# Interface mutations in a minibinder against bacterial arsenate reductase

The starting design was a 78-residue minibinder that lay against bacterial arsenate reductase mainly through its second strand and second helix.

Target sequence: MNVLFLCTGNSCRSVLAEATFNHLALAGWRAMSAGSHPAGYVHPRALALLAREGISTEGYFSKSWDGLPQTPDIVVTVCSNAAGETCPAWLGNVMRTHWGVDDPAHATGSDAEIDAAFVTAYQTLRARMKLFWRCR

Starting binder sequence: MSEERKKELRQKAKEFLEKYPGDGIYGASFDNDDDAEEFFRSALEVNKESGKNKKLLVLPKLPTKPGEKLILLVKIRQ

Co-folded model of the target and the binder:
């Protein structure tokens, strides 16, 4: 079973979701991530957060949805519902849902306040994945 | 969770599987995560006991507004 986490840039939220999902995954489950307009890098604060949580950061990179190695069975968009952000629409015939999270890369303030935004995004995504696994 | 609530959720699961005997993606709504989890566990048990052995795949659809219920999207496949 393959899950695609999809956002615009594939630099933060969808990478956090992909890495966390694979860390928690039962046998036979794998996550991918992609962007409709890939940023071309993974945000350093996202990588640092994953490392602090003991989650592997190896092999994660920003990429387009056009070059995915496998067709997804499930698509989850993780973009915000906030005004001004347009979440990409996957056109394939697959089971899909939306787990919207504010983009922590747009957070402002002190280093501590910005880091807290990344932690909040991670914790929100992790909680949603736990419900997904509880229903297995 | 009380035994009474577990019985209610099991009955809901049984009725859901009877209402939707064919392949498709169907929704069931819940007030909280614990009820949704118990419903799905009961649905797996009812499906196994029936001997039909349909494949059930669940994807939570989270509420977007205050007061909205949690929906489980349940894909049923032979």
């Amino acid at each position: 079973m393959n899950v695609l986490f999809l956002c615009t840039g594939n630099s933060c939220r969808s990478v956090l979701a992909e890495a966390t999902f694979n860390h928690l995954a039962l046998a036979g489950w794998r996550a991918m991530s992609a962007g409709s307009h890939p940023a071309g890098y993974v945000h350093p604060r996202a990588l640092a957060l994953l490392a602090r949580e003991g989650i592997s950061t190896e092999g994660y990179f920003s990429k387009s949805w056009d070059g995915l190695p496998q067709t997804p069975d499930i698509v989850v968009t993780v973009c915000s519902n906030a005004a001004g952000e347009t979440c990409p629409a996957w056109l394939g015939n697959v089971m899909r849902t939306h787990w919207g999270v504010d983009d922590p890369a747009h957070a402002t303030g002190s280093d501590a306040e910005i880091d807290a935004a990344f932690v909040t995004a991670y914790q929100t995504l992790r909680a949603r994945m736990k419900l997904f696994w509880r229903c297995r | 969770m009380s035994e009474e609530r577990k019985k209610e959720l099991r009955q809901k699961a049984k009725e859901f599987l009877e209402k939707y005997p064919g392949d498709g993606i169907y929704g069931a709504s819940f007030d909280n995560d614990d009820d949704a989890e118990e419903f799905f566990r009961s649905a797996l048990e009812v499906n196994k006991e029936s001997g039909k052995n349909k494949k059930l795949l669940v994807l939570p659809k989270l509420p977007t507004k205050p007061g909205e219920k949690l929906i489980l999207l349940v894909k049923i496949r032979q």

Strand 2 of the binder made backbone hydrogen bonds to the target and covered a largely nonpolar surface that included target Ile74, Met95 and Phe132. From helix 2, binder Asp34 and Glu37 formed salt bridges with target Arg134.

No experiments were involved; all structures and binding effects were predicted computationally. Each trial was built on and compared with the reference, meaning the best design up to that point.

## 1. F40V

Phe40, in binder helix 2, rested against target Cys135 and Arg136. Its replacement by valine was predicted to be advantageous, and the variant became the reference. Val40 touched only Cys135, suggesting that a compact nonpolar group suited this site better than an aromatic ring.

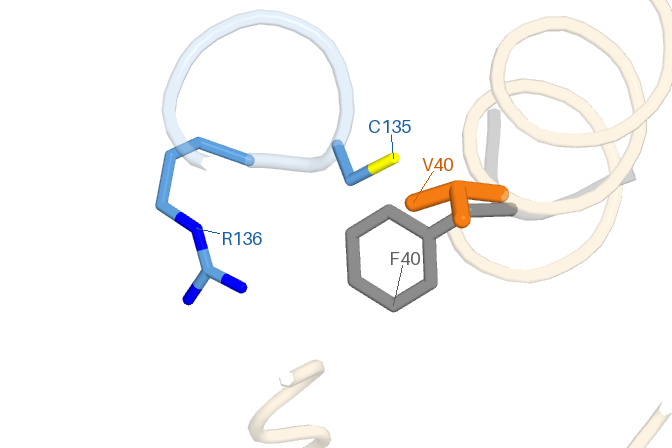
F40V beside target Cys135 and Arg136, with the old side chain in gray, the new one in orange and target residues in blue. Here and below, any dashes link polar atoms that lie close in one sampled model; the text follows the consensus of the predictions, so the two can differ.

## 2. L70F

Binder Leu70, on strand 3, contacted target Leu131. Phenylalanine here was predicted to be severely damaging and was not retained. No reliable binding arrangement emerged, possibly because the larger, rigid ring did not fit the space that leucine had filled.

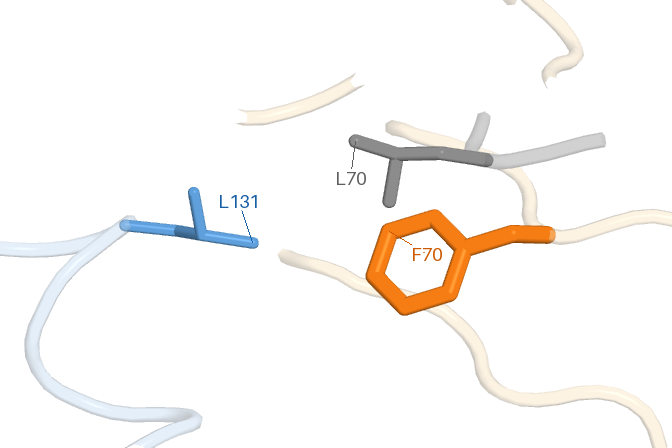
L70F next to target Leu131.

## 3. P60T

On strand 2, binder Pro60 made a backbone hydrogen bond to target Trp99 and nestled against Leu131 and Phe132. The change to threonine was predicted to be highly damaging, so proline stayed. The variant could not be placed with confidence; a hydroxyl group may have been costly among these nonpolar neighbours.

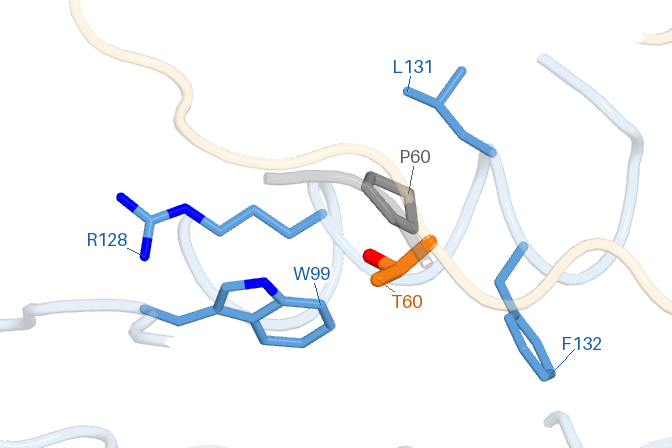
P60T among target Trp99, Arg128, Leu131 and Phe132.

## 4. V58Q

Binder Val58, also on strand 2, touched target Cys135 and formed a backbone hydrogen bond to Arg136. Glutamine was predicted to be very damaging, leaving the reference unchanged. The complex was poorly defined, perhaps because a long polar side chain was hard to accommodate where the chains approached closely.

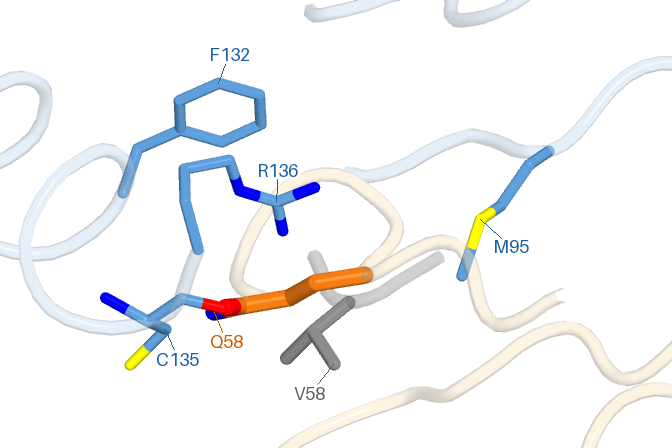
V58Q laid onto the reference pose, near target Met95, Phe132, Cys135 and Arg136.

## 5. L57W+L62Q

Two binder leucines changed together: Leu57 on strand 2, which met target Met1, Trp29, Ile74 and Met95, and loop residue Leu62, which met target Trp99 and Arg128. The pair was predicted to be strongly damaging and was discarded. No dependable pose was obtained. Crowding by tryptophan or loss of nonpolar packing with glutamine could each have been responsible.

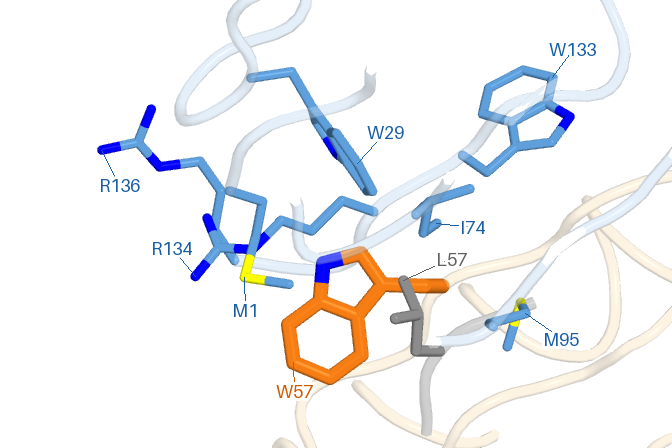
L57W with surrounding target residues, including Met1, Trp29, Ile74 and Met95.

## 6. D33Y+E37Y

In binder helix 2, Asp33 contacted target Leu131, while Glu37 lay along target Arg134 and formed a salt bridge with it. Tyrosine at both positions was predicted to be severely damaging, and both acids were kept. The variant's position on the target was uncertain. Lost charge pairing and added bulk were plausible causes, though neither mutation was tested alone.

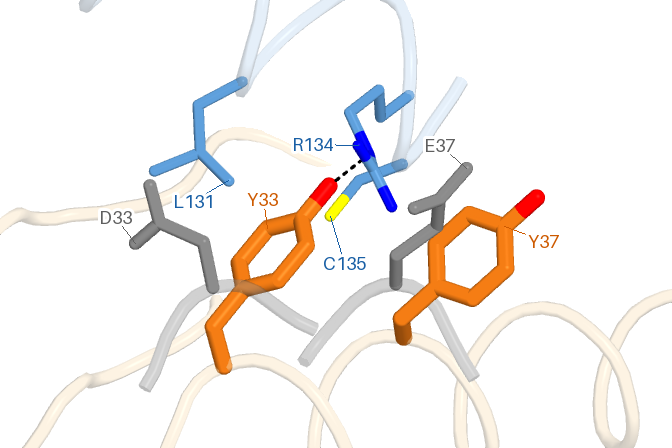
D33Y+E37Y facing target Leu131, Arg134 and Cys135.

## 7. L62F

Binder Leu62 reached from its loop to target Trp99 and Arg128. Phenylalanine was predicted to be highly advantageous and joined Val40 in the reference. Phe62 preserved both contacts and added target Leu131, while binder Pro60 gained a backbone hydrogen bond to target Thr97. The broad ring probably filled the site more completely, which may also have steadied the adjoining strand.

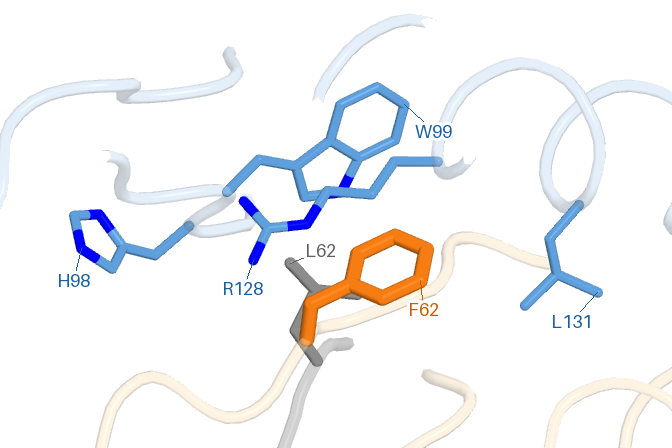
L62F with target His98, Trp99, Arg128 and Leu131.

## 8. K75I

Lys75, on binder strand 3, leaned on target Met95. A switch to isoleucine was predicted to be very damaging and was dropped. With no trustworthy pose, the contacts offered no explanation. Lysine can pack through its flexible chain while leaving its charge in water, something the shorter, branched isoleucine cannot do.

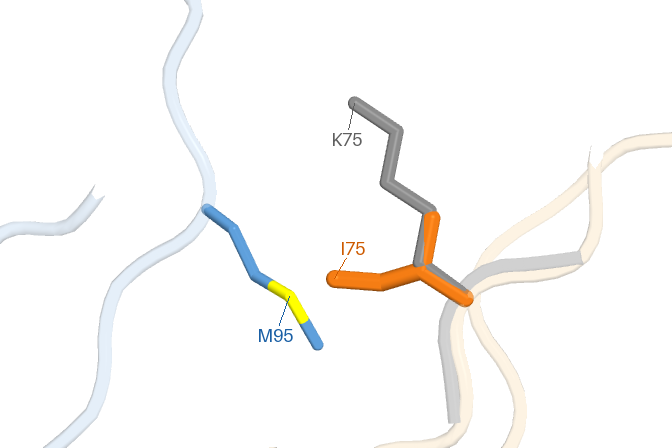
K75I laid onto the reference pose, beside target Met95.

## 9. P60V

Binder Pro60 now had backbone hydrogen bonds to target Thr97 and Trp99, alongside its contacts with Leu131 and Phe132. Valine was predicted to be tolerated, without a gain that would change the reference. Val60 retained the hydrogen bonds and Leu131, but neither it nor binder Leu59 reached Phe132, and binder Val58 lost target Cys135. Valine and threonine have similar shapes, so polarity may explain their different outcomes, although the reference had changed between those trials.

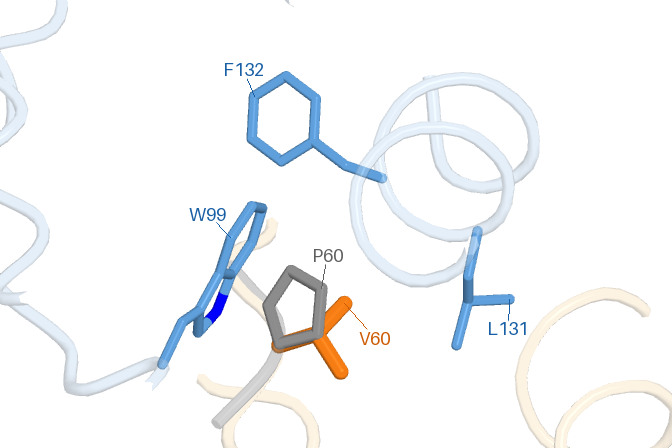
P60V against target Trp99, Leu131 and Phe132.

## 10. V58A+L59V

Adjacent side chains on binder strand 2 were shortened. Val58 had contacted target Cys135 and Arg136, and Leu59 had covered target Ile74, Met95, Arg96, Thr97 and Phe132. Together the mutations were predicted to be advantageous, and both were carried forward.

Ala58 gave up Cys135 but kept the backbone hydrogen bond to Arg136, and Val59 lost only Arg96. Elsewhere, the backbones of binder Phe62 and target His98 became hydrogen bonded, and binder Leu73 met target Thr97. Smaller side chains may have let the strand settle more closely, but the benefit could not be assigned to either one.

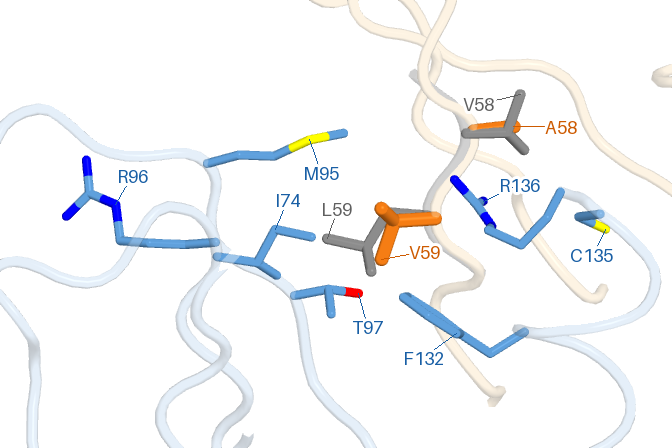
V58A+L59V near target Ile74, Met95, Thr97, Phe132, Cys135 and Arg136.

## 11. F62W

Binder Phe62 sat against target Trp99, Arg128 and Leu131, its backbone bonded to that of His98. Tryptophan was predicted to be tolerated, performing about equally, and phenylalanine remained in the reference. Trp62 reproduced these interactions, although binder Pro60 stopped packing against Trp99. The site apparently accepted either aromatic ring.

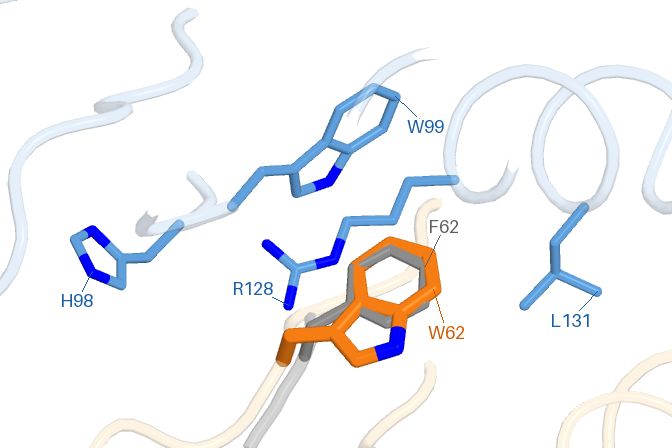
F62W amid target His98, Trp99, Arg128 and Leu131.

## 12. D33E

Binder Asp33, the helix 2 neighbour of target Leu131, was lengthened by one methylene group. Predicted to be essentially neutral, the mutation was not adopted. Glu33 still touched Leu131 and formed a salt bridge with target Arg134, while binder Asp34 lost its own. One acid seemed simply to have taken over from another.

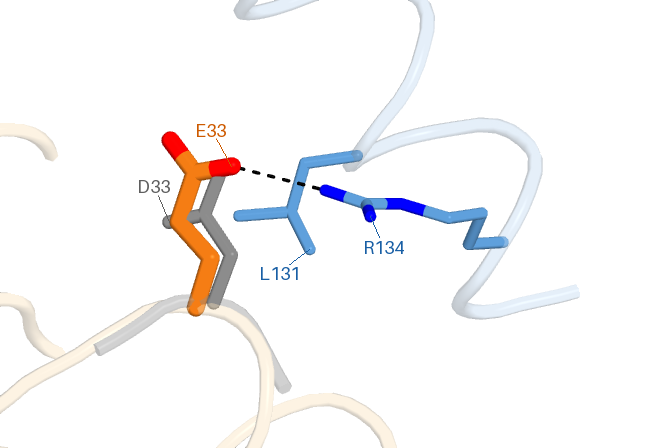
D33E alongside target Leu131 and Arg134.

## 13. L57I

In this reference, binder Leu57 on strand 2 contacted only target Met95. Its isomer isoleucine was predicted to be tolerated but no better, so leucine was retained. Ile57 touched target Met1 instead, and the backbone hydrogen bond between binder Phe62 and target His98 disappeared. Similar size and hydrophobicity may have mattered more than the exact partner.

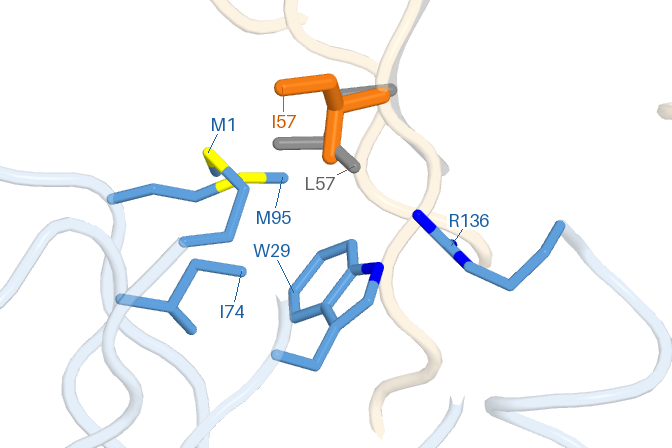
L57I near target Met1, Trp29, Ile74, Met95 and Arg136.

## 14. D33I

Isoleucine replaced binder Asp33, which lay against target Leu131. This was predicted to be strongly damaging, and the reference stood. Ile33 kept that contact, binder Glu37 also reached Leu131, and binder Ala58 met target Cys135. However, binder Asp34 lost its salt bridge to target Arg134, binder Arg41 came close to that same positive residue, and binder Leu73 left target Thr97. A poorer charge balance probably outweighed the added packing.

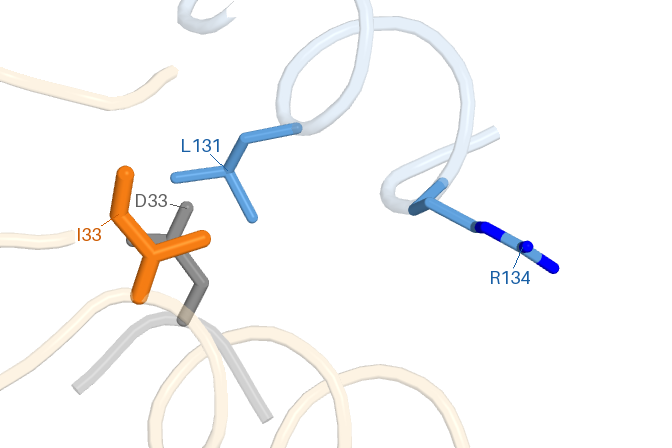
D33I beside target Leu131 and Arg134.

## 15. P60L+F62Q

Binder Pro60 hydrogen bonded to target Thr97 and Trp99 and packed against Trp99, Leu131 and Phe132; binder Phe62 engaged target His98, Trp99, Arg128 and Leu131. Replacing both was predicted to be severely damaging, and neither mutation was kept. No convincing complex was modelled. Glutamine at position 62 had also featured in trial 5, hinting that a polar group suited this site poorly, but it was never tested alone and Leu60 may have been too bulky.

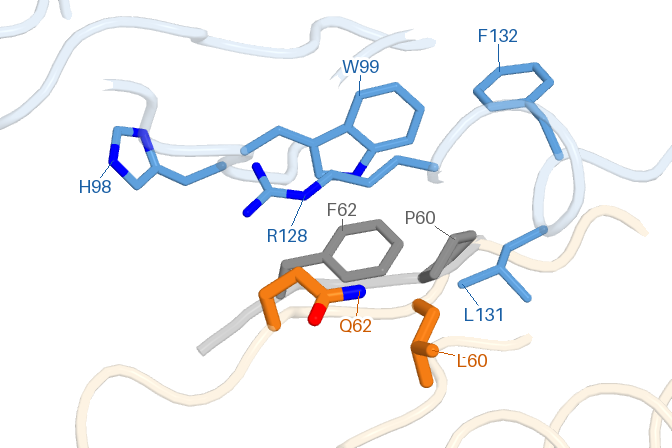
P60L+F62Q with target His98, Trp99, Arg128, Leu131 and Phe132.

## 16. D33L+V59L

Leucine was placed at binder Asp33, next to target Leu131, and at binder Val59, which covered target Ile74, Met95, Thr97 and Phe132. The combination was predicted to be highly damaging and was set aside.

Leu33 still touched Leu131, Leu59 added target Arg96, and binder Leu57 reached target Trp29. Against this, binder Asp34 lost its salt bridge to target Arg134, Pro60 its contact with target Phe132, and Phe62 its backbone bond to target His98. These losses echoed trial 14 and partly reversed trial 10, so both mutations may have contributed.

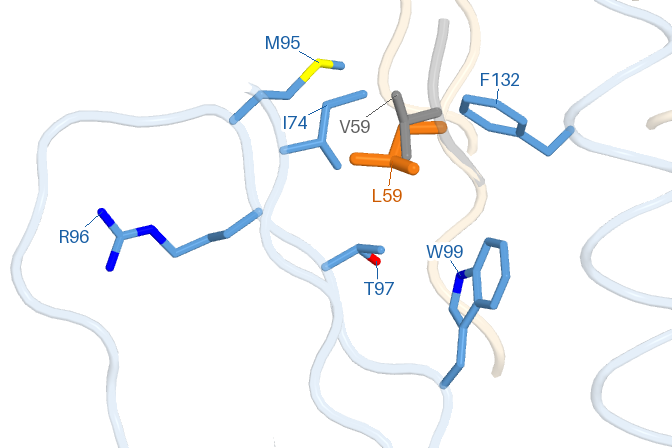
V59L among target Ile74, Met95, Arg96, Thr97, Trp99 and Phe132.

## Final design

The best design carried F40V+V58A+L59V+L62F. It was predicted to be far better than the starting design, and its interface was modelled with confidence.

Final binder sequence: MSEERKKELRQKAKEFLEKYPGDGIYGASFDNDDDAEEFVRSALEVNKESGKNKKLLAVPKFPTKPGEKLILLVKIRQ

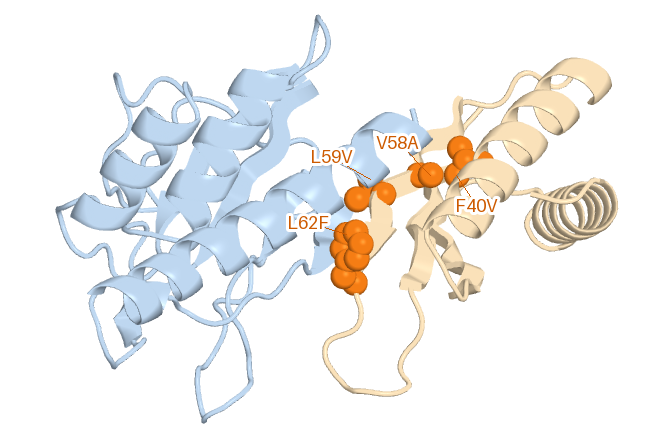
The whole final complex, with the target in pale blue, the binder in pale orange and side chains that differ from the start as orange spheres.

## What the target wanted from a binder

The predictions favored a binder strand and loop that made backbone hydrogen bonds to target Thr97, His98, Trp99 and Arg136. Compact nonpolar side chains suited this strand: alanine and valine together at 58 and 59, proline or valine at 60, and leucine or isoleucine at 57. The largest predicted gain came from an aromatic ring at binder position 62, against target Trp99, Arg128 and Leu131, where phenylalanine sufficed.

On binder helix 2, the predictions favored valine over phenylalanine at 40 and an acidic cluster at 33, 34 and 37 near target Arg134. On strand 3, they supported keeping Leu70 and Lys75. They argued against polar side chains at 58 and 60, phenylalanine at 70, isoleucine at 75 and a hydrophobic residue in place of the acid at 33. Tryptophan at 57, tyrosine at 37 and glutamine at 62 also appeared worth avoiding, although that evidence came only from paired mutations.